Q: Which surface of the target, the bacterial XisI protein, does this antibody Fv cover?

Target: MDRLNEYRQLIRDLIKDHTKVPYKHGDIKFETVFDSESDRYLLMILGRENKRYEHGCLLHVDIINGKIWIQRDGTEEGIATQLVEAGVPKGQIVLGFKSPERRKDTEFAVA

Starting design: VH: QITLKESGPTLVKPTQTLTLTCTFSGFSEPFSKIMASWIRQPPGKALEWLALIYISDRKVNNPSLKSRLTVTKDTSKNQVVLTMTNMDPVDTATYYCARIQGTLYLDYWGQGTLVTVSS VL: DIQMTQSPSSLSTSVGDRVTITCRASQGIYFNLAWYQQKPGKAPKLLIYEISFLQSGVASRFSGSGSGTDFTFTISSLQPEDVATYFCQQGDILGITFGQGTKLEIK

Modelled complex:
Amino acid sequence: MDRLNEYRQLIRDLIKDHTKVPYKHGDIKFETVFDSESDRYLLMILGRENKRYEHGCLLHVDIINGKIWIQRDGTEEGIATQLVEAGVPKGQIVLGFKSPERRKDTEFAVA
Amino acid sequence: QITLKESGPTLVKPTQTLTLTCTFSGFSEPFSKIMASWIRQPPGKALEWLALIYISDRKVNNPSLKSRLTVTKDTSKNQVVLTMTNMDPVDTATYYCARIQGTLYLDYWGQGTLVTVSS
Amino acid sequence: DIQMTQSPSSLSTSVGDRVTITCRASQGIYFNLAWYQQKPGKAPKLLIYEISFLQSGVASRFSGSGSGTDFTFTISSLQPEDVATYFCQQGDILGITFGQGTKLEIK
């Protein structure tokens, strides 16, 4: 019905789209973690490379107080750009991985 | 300088499907980066938003009409196309296309085309 | 769905007068408020975007202000060529809504 539900669906779809490109390093796989009750949306990478266990967060997106917070973005394209191109106003996106001072130098929201 | 032009039939019979085309010219950006909207205005009445298409190709229709509306973008022809099914005399209006910018404001409009729905 | 209500519905005033038109949203909106001028037989023309920014080529006598749900459009000194219908418009990820319009005439 509302804007938040549209944001939730868009975030899930964009994160799922990132899983469609195979990881070049063979045994590395994607795992999505979507918690709609707390509005936490993650894309994890897991697997083994050269006998080492790899475990990391590629994307971490939250919804906090009606705005989309990008807490981690390890993608080349940038999920903020993808959100804007899908209709999310820049003032509804916070680059959570930047300090509040650094956010002032962007077109996105400070908080 | 960007210009938009609506084209299509000016007379449609009830129950028929309307197809309108908006052709863009004079733009400096790649057409893939252009967002567009369709709006109509019955004679003497307020503007009514119909549909829009974002850069990502995500589409949004006016909920009161959503099952009747399809909007598509043809980048090979620099066109945005509106299809509206099951036309009725109450759909008689001037139909506009417009370019969407940033926070969903409409900075350039076509001249409009009057579509009359009658038997 | 966000509804936009303009007032007044029509207004008749004199050349040189200050004109004020208001627009009220049914719920809070962020920056996504624009004002359009439409002369008879013509397409709407964007005057103001993002509440208060003047579109290129638009006379400085036009201005906009407001926040939250309450927004104001002002013509500082009415000119004869300003006779038109004026619309406010909001946009968000769910779509676009126009106000019902305000018809401005000269006495």

A: It covers the target's first helix, around Arg3, Glu6 and Tyr7, and a helix end and loop from Glu85 to Gly87. Each chain is numbered sequentially, without an antibody scheme. All structures and binding outcomes here are computed predictions, and none comes from an assay.

Q: The first round is light-chain I93M, in CDR-L3. What happens?

A: Predicted binding is greatly reduced. Ile93 rests against target Arg3, Glu6 and Tyr7, whereas the methionine variant has no reliable bound position. A rigid, branched side chain may fit this helix better than a long, flexible one.

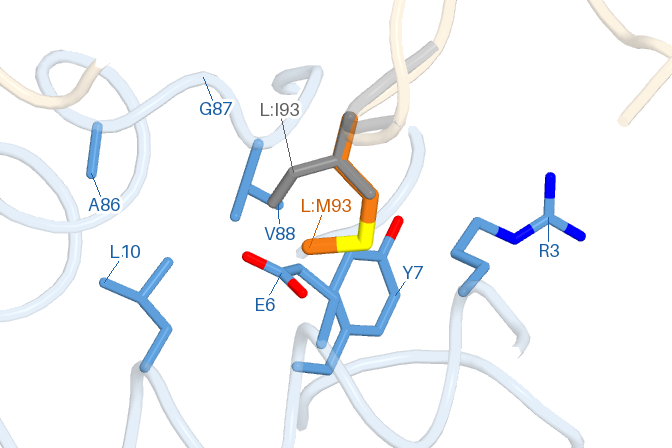
Light-chain I93M is overlaid on the earlier pose, with the old side chain gray, the new one orange, and target residues including Arg3, Glu6 and Tyr7 blue. The close-ups each come from a single predicted structure, whose polar contacts are dashed; some don't hold up in repeat predictions, and the text doesn't count them.

Q: What about light-chain F31D in CDR-L1 together with F53K in CDR-L2?

A: The pair improves predicted binding, and both enter the working design. Neither position touches the target consistently before or after, so contacts do not explain the gain. Both exchange an aromatic ring for a charge, and neither can be credited alone.

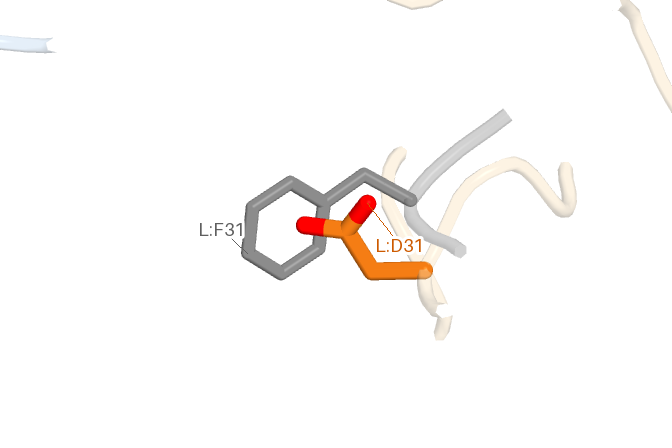
Light-chain F31D is shown with no target residue near enough to draw.

Q: How does light-chain L94S, in CDR-L3, fare?

A: It reduces predicted binding. Leu94 lies against target Asp2, Arg3 and Glu6. Serine keeps only Glu6 of these and hydrogen-bonds to the backbone of target Met1. Light-chain Tyr30 gains contact with target Arg3, while heavy-chain Arg58 loses its packing against Glu6. The new hydrogen bond probably cannot repay the lost nonpolar surface.

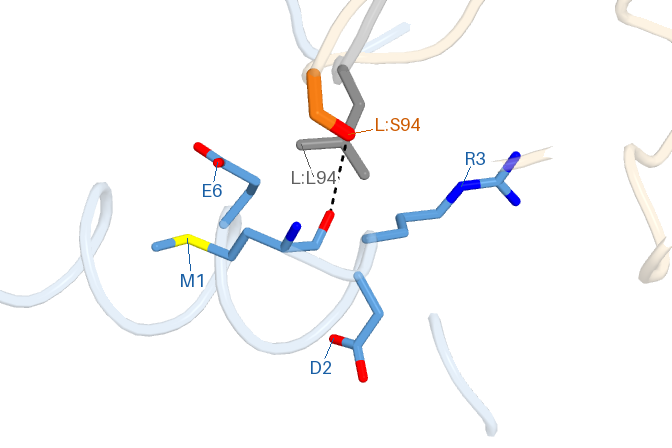
Light-chain L94S appears beside target Met1, Asp2, Arg3 and Glu6.

Q: And light-chain I93M again, now in the working design?

A: Once more, predicted binding is sharply reduced. Isoleucine here contacts target Glu6, Tyr7 and Gly87, and methionine yields no dependable complex. The preference holds in both backgrounds.

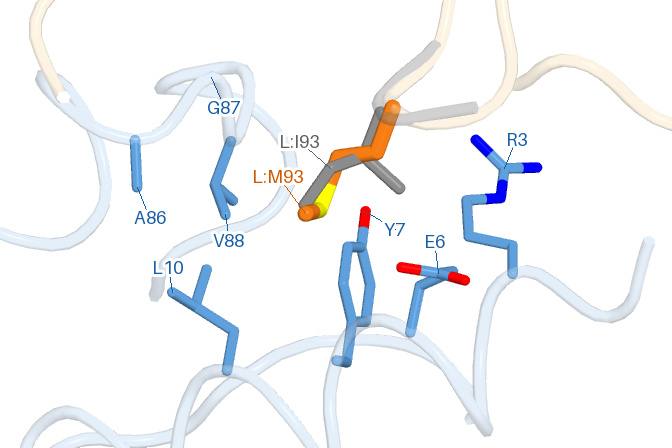
Light-chain I93M is drawn among target residues including Glu6, Tyr7 and Gly87.

Q: What does light-chain L94H do?

A: It causes a large reduction in predicted binding. Leucine's contacts with target Asp2, Arg3 and Glu6 give way to an uncertain placement of the antibody. A flat, polar ring may be a poor substitute for branched hydrocarbon.

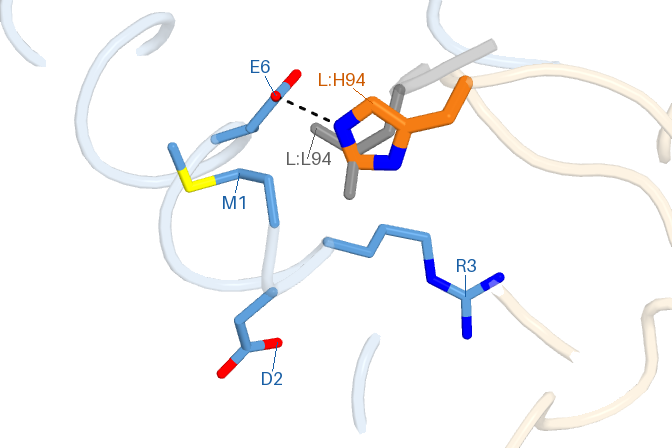
Light-chain L94H is shown with target Met1, Asp2, Arg3 and Glu6.

Q: The next mutation is heavy-chain Y54W, in CDR-H2. How does it compare?

A: Predicted binding is reduced, so tyrosine stays. Both rings contact target Ala86 and Gly87, but with tryptophan, target Glu85 loses its salt bridge to heavy-chain Lys33 and its backbone hydrogen bonds to heavy-chain Ile55 and Ser56. The light chain gains contacts with target Pro89, Lys90 and Gly91. The larger ring seems to shift the antibody at a net cost.

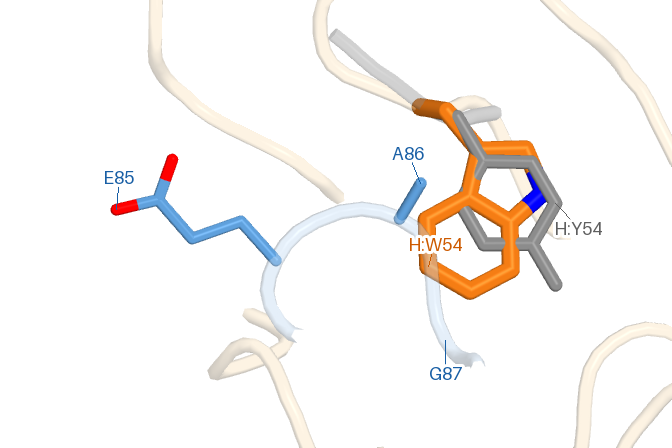
Heavy-chain Y54W appears with target Glu85, Ala86 and Gly87, the old binder overlaid on the new pose.

Q: What follows from light-chain Y30F, in CDR-L1?

A: Predicted binding is essentially unchanged, and the working design keeps tyrosine. Both rings lie against target Gln92, and phenylalanine also reaches Lys67. The hydroxyl appears to matter little in this pose.

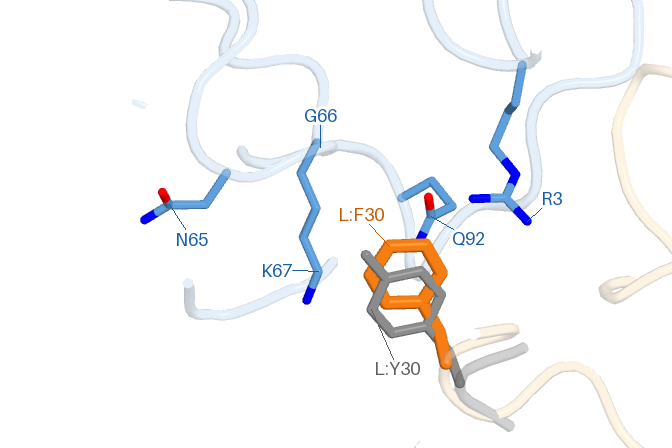
Light-chain Y30F is shown near target residues including Lys67 and Gln92.

Q: And light-chain L94D?

A: This greatly reduces predicted binding, leaving no credible bound arrangement. Aspartate would put a negative charge where leucine meets target Asp2 and Glu6, so repulsion may add to the loss of nonpolar contact.

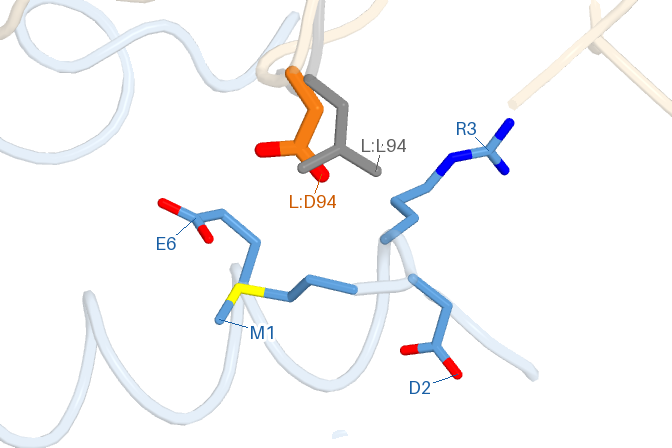
Light-chain L94D is overlaid on the earlier pose beside target Met1, Asp2, Arg3 and Glu6.

Q: What does heavy-chain S56I, in CDR-H2, bring?

A: Predicted binding is improved, and the mutation joins the working design. Serine hydrogen-bonds to the backbone of target Glu85 and touches Ala86. Isoleucine instead lies against Asp13, Leu14 and Asp17 on the target's first helix.

Heavy-chain Ile55 gains target Ala86, heavy-chain Leu104 gains Gly87, and light-chain Tyr30 gains Pro89. Meanwhile, target Glu85 loses its bonds to heavy-chain Lys33 and Ile55, and Gly87 loses heavy-chain Tyr54. The added nonpolar packing plausibly outweighs those losses.

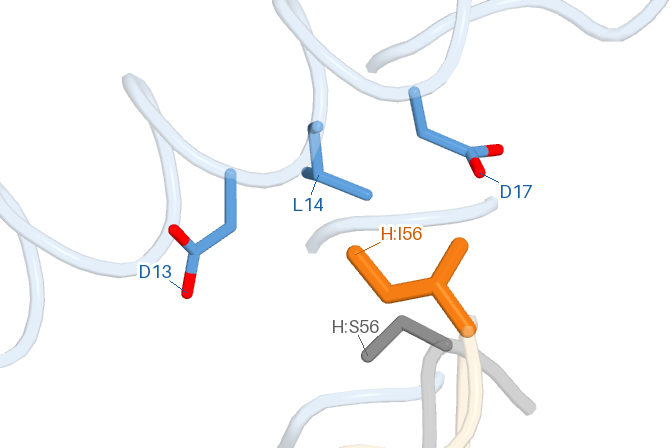
Heavy-chain S56I appears with target Asp13, Leu14 and Asp17, the old binder overlaid on the new pose.

Q: How does light-chain L94N do in that background?

A: Predicted binding is much reduced. Leucine now contacts target Arg3 and Glu6, while the asparagine variant cannot be placed with confidence. Asparagine is close to leucine in size, so this result, with those for serine, histidine and aspartate, suggests a need for nonpolar character.

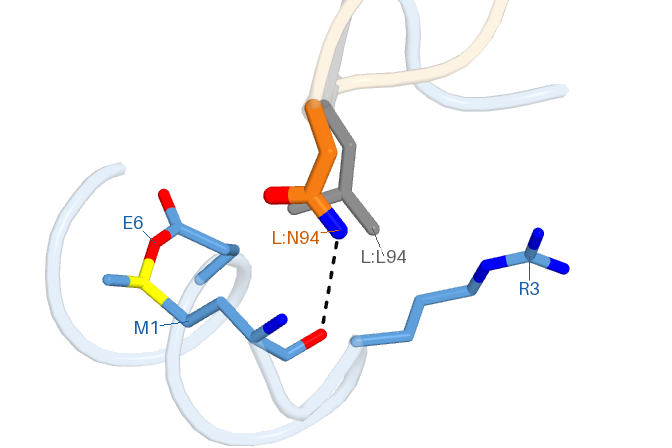
Light-chain L94N is drawn with target Met1, Arg3 and Glu6.

Q: This round combines light-chain Y30L and D92T. What is the outcome?

A: Together they strongly reduce predicted binding, and no trustworthy complex emerges. In the working design, Tyr30 covers target Pro89, Gly91 and Gln92 and hydrogen-bonds to Gln92, while Asp92 in CDR-L3 forms a salt bridge with target Arg3. Leucine lacks the ring and hydroxyl, and threonine lacks the charge. Either change, or both, could be responsible.

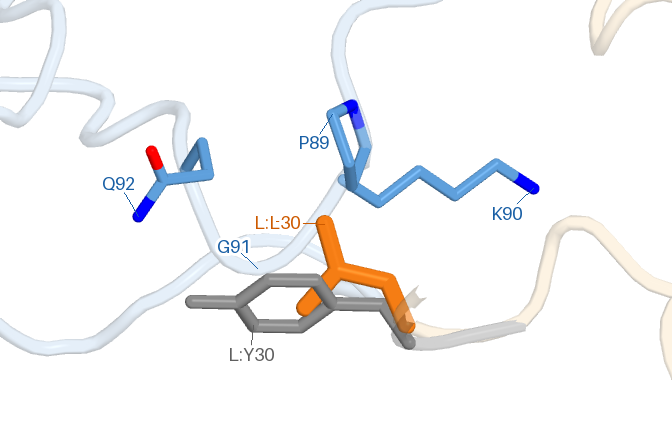
Light-chain Y30L is overlaid on the earlier pose near target Pro89, Lys90, Gly91 and Gln92.

Q: What about heavy-chain G102A, in CDR-H3?

A: It reduces predicted binding. Glycine only grazes target Val84 and Glu85, and alanine presses against both. Light-chain Leu94 gains target Met1, but heavy-chain Ile55 loses Ala86, and heavy-chain Ile56 loses Asp13 and Asp17. The added methyl may act as a wedge that lifts CDR-H2 away.

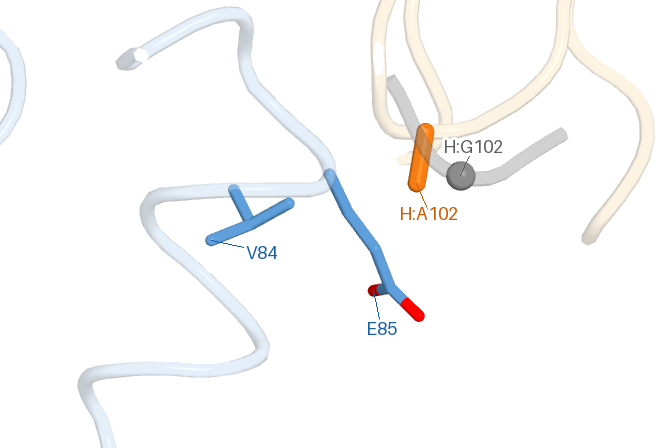
Heavy-chain G102A is shown beside target Val84 and Glu85.

Q: And heavy-chain K33F, in CDR-H1?

A: Predicted binding is severely reduced, with no reliable docking. Lys33 has no persistent target contact at this stage, so the contacts leave this result unexplained.

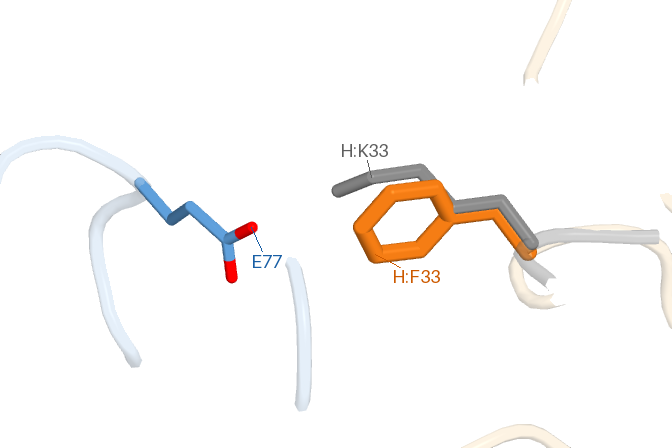
Heavy-chain K33F is overlaid on the earlier pose with target Glu77.

Q: What happens with heavy-chain R58G, in CDR-H2?

A: A large reduction in predicted binding follows. Arg58 forms salt bridges with target Glu6 and Asp13 and lies across Leu10, matching both the charged and the nonpolar parts of the helix. Glycine offers neither feature, which probably explains why its variant has no well-defined placement.

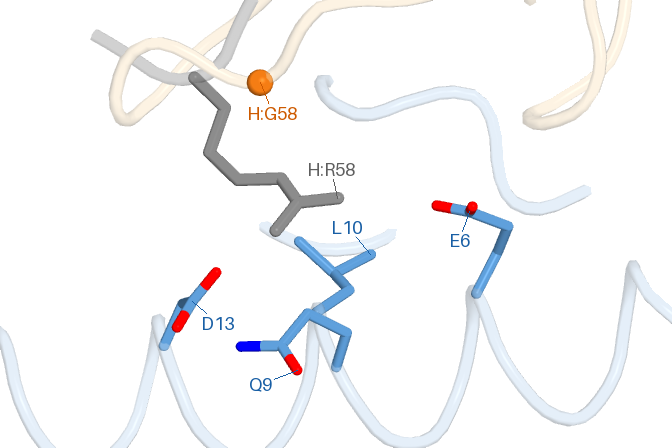
Heavy-chain R58G appears with target Glu6, Gln9, Leu10 and Asp13.

Q: How does heavy-chain T103M, in CDR-H3, compare?

A: Predicted binding is reduced. Threonine just brushes target Val84, whereas methionine settles against Val84, Pro89 and Lys90, and light-chain Lys53 gains a salt bridge with target Glu107. These added contacts do not account for the decline.

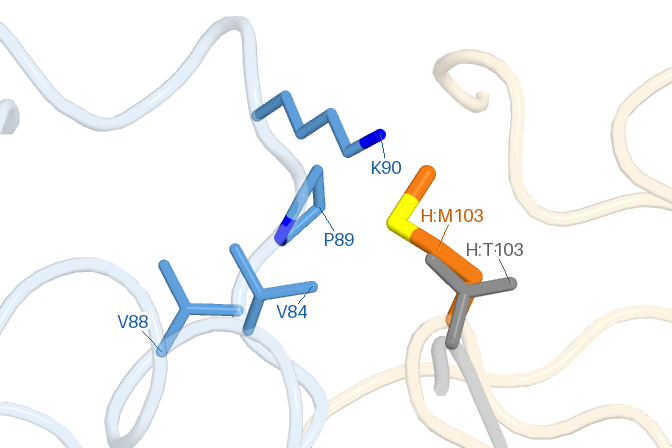
Heavy-chain T103M is drawn with target Val84, Val88, Pro89 and Lys90.

Q: What does heavy-chain Y54V do?

A: It improves predicted binding and is carried forward. Tyrosine rests on target Ala86, while valine only skims Glu85 and Ala86. Light-chain Lys53 gains a salt bridge with target Glu107, and light-chain Ile93 gains contact with Arg3. Given the earlier tryptophan result, less bulk here may let the rest of the interface seat better.

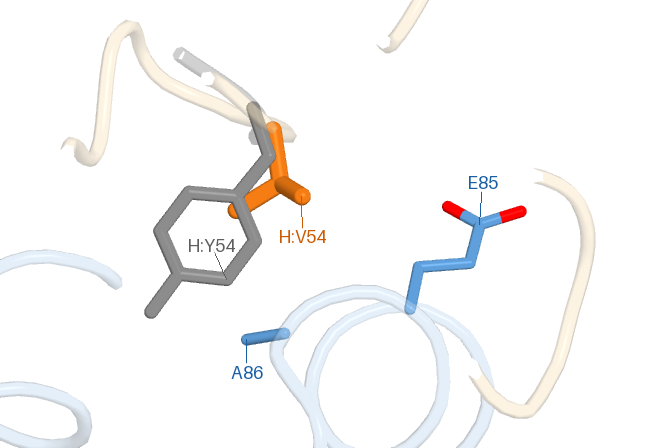
Heavy-chain Y54V is shown beside target Glu85 and Ala86.

Q: Which design ranks highest overall?

A: The one carrying light-chain F31D and F53K with heavy-chain S56I and Y54V. Its predicted binding is greatly improved over the start, and its interface is modelled with confidence.

Final design: VH: QITLKESGPTLVKPTQTLTLTCTFSGFSEPFSKIMASWIRQPPGKALEWLALIVIIDRKVNNPSLKSRLTVTKDTSKNQVVLTMTNMDPVDTATYYCARIQGTLYLDYWGQGTLVTVSS VL: DIQMTQSPSSLSTSVGDRVTITCRASQGIYDNLAWYQQKPGKAPKLLIYEISKLQSGVASRFSGSGSGTDFTFTISSLQPEDVATYFCQQGDILGITFGQGTKLEIK

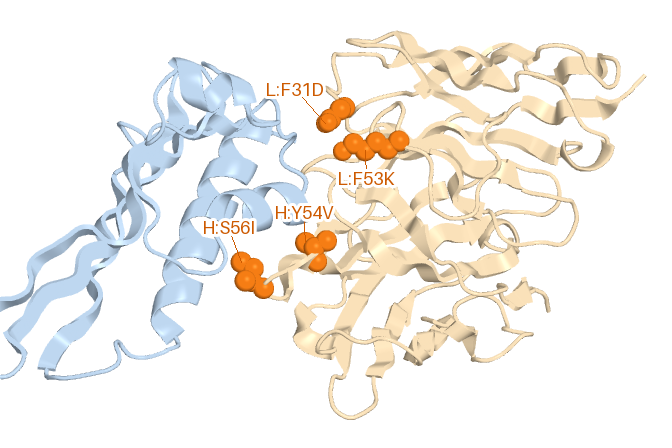
The whole final complex shows the target in pale blue and the binder in pale orange, with side chains that differ from the start as orange spheres.

Q: What does this target want from a binder?

A: Along the target's first helix, the predictions favor branched nonpolar side chains: light-chain Ile93 and Leu94 around Arg3 and Glu6, and heavy-chain Ile56 around Leu14. Complementary charges accompany them, with heavy-chain Arg58 pairing with target Glu6 and light-chain Asp92 with target Arg3.

On the target's loops, the favored design lays light-chain Tyr30 over Pro89, Gly91 and Gln92, and pairs light-chain Glu50 and Lys53 with target Lys90 and Glu107, respectively. Light-chain Asp31 and Lys53 are supported only as a pair. Near target Val84 to Ala86, the predictions prefer compact residues, namely heavy-chain Val54, Gly102 and Thr103.

They disfavor extra bulk at those positions, methionine at light-chain 93, polar residues at light-chain 94, phenylalanine at heavy-chain 33, glycine at heavy-chain 58, and the combination of light-chain Y30L and D92T.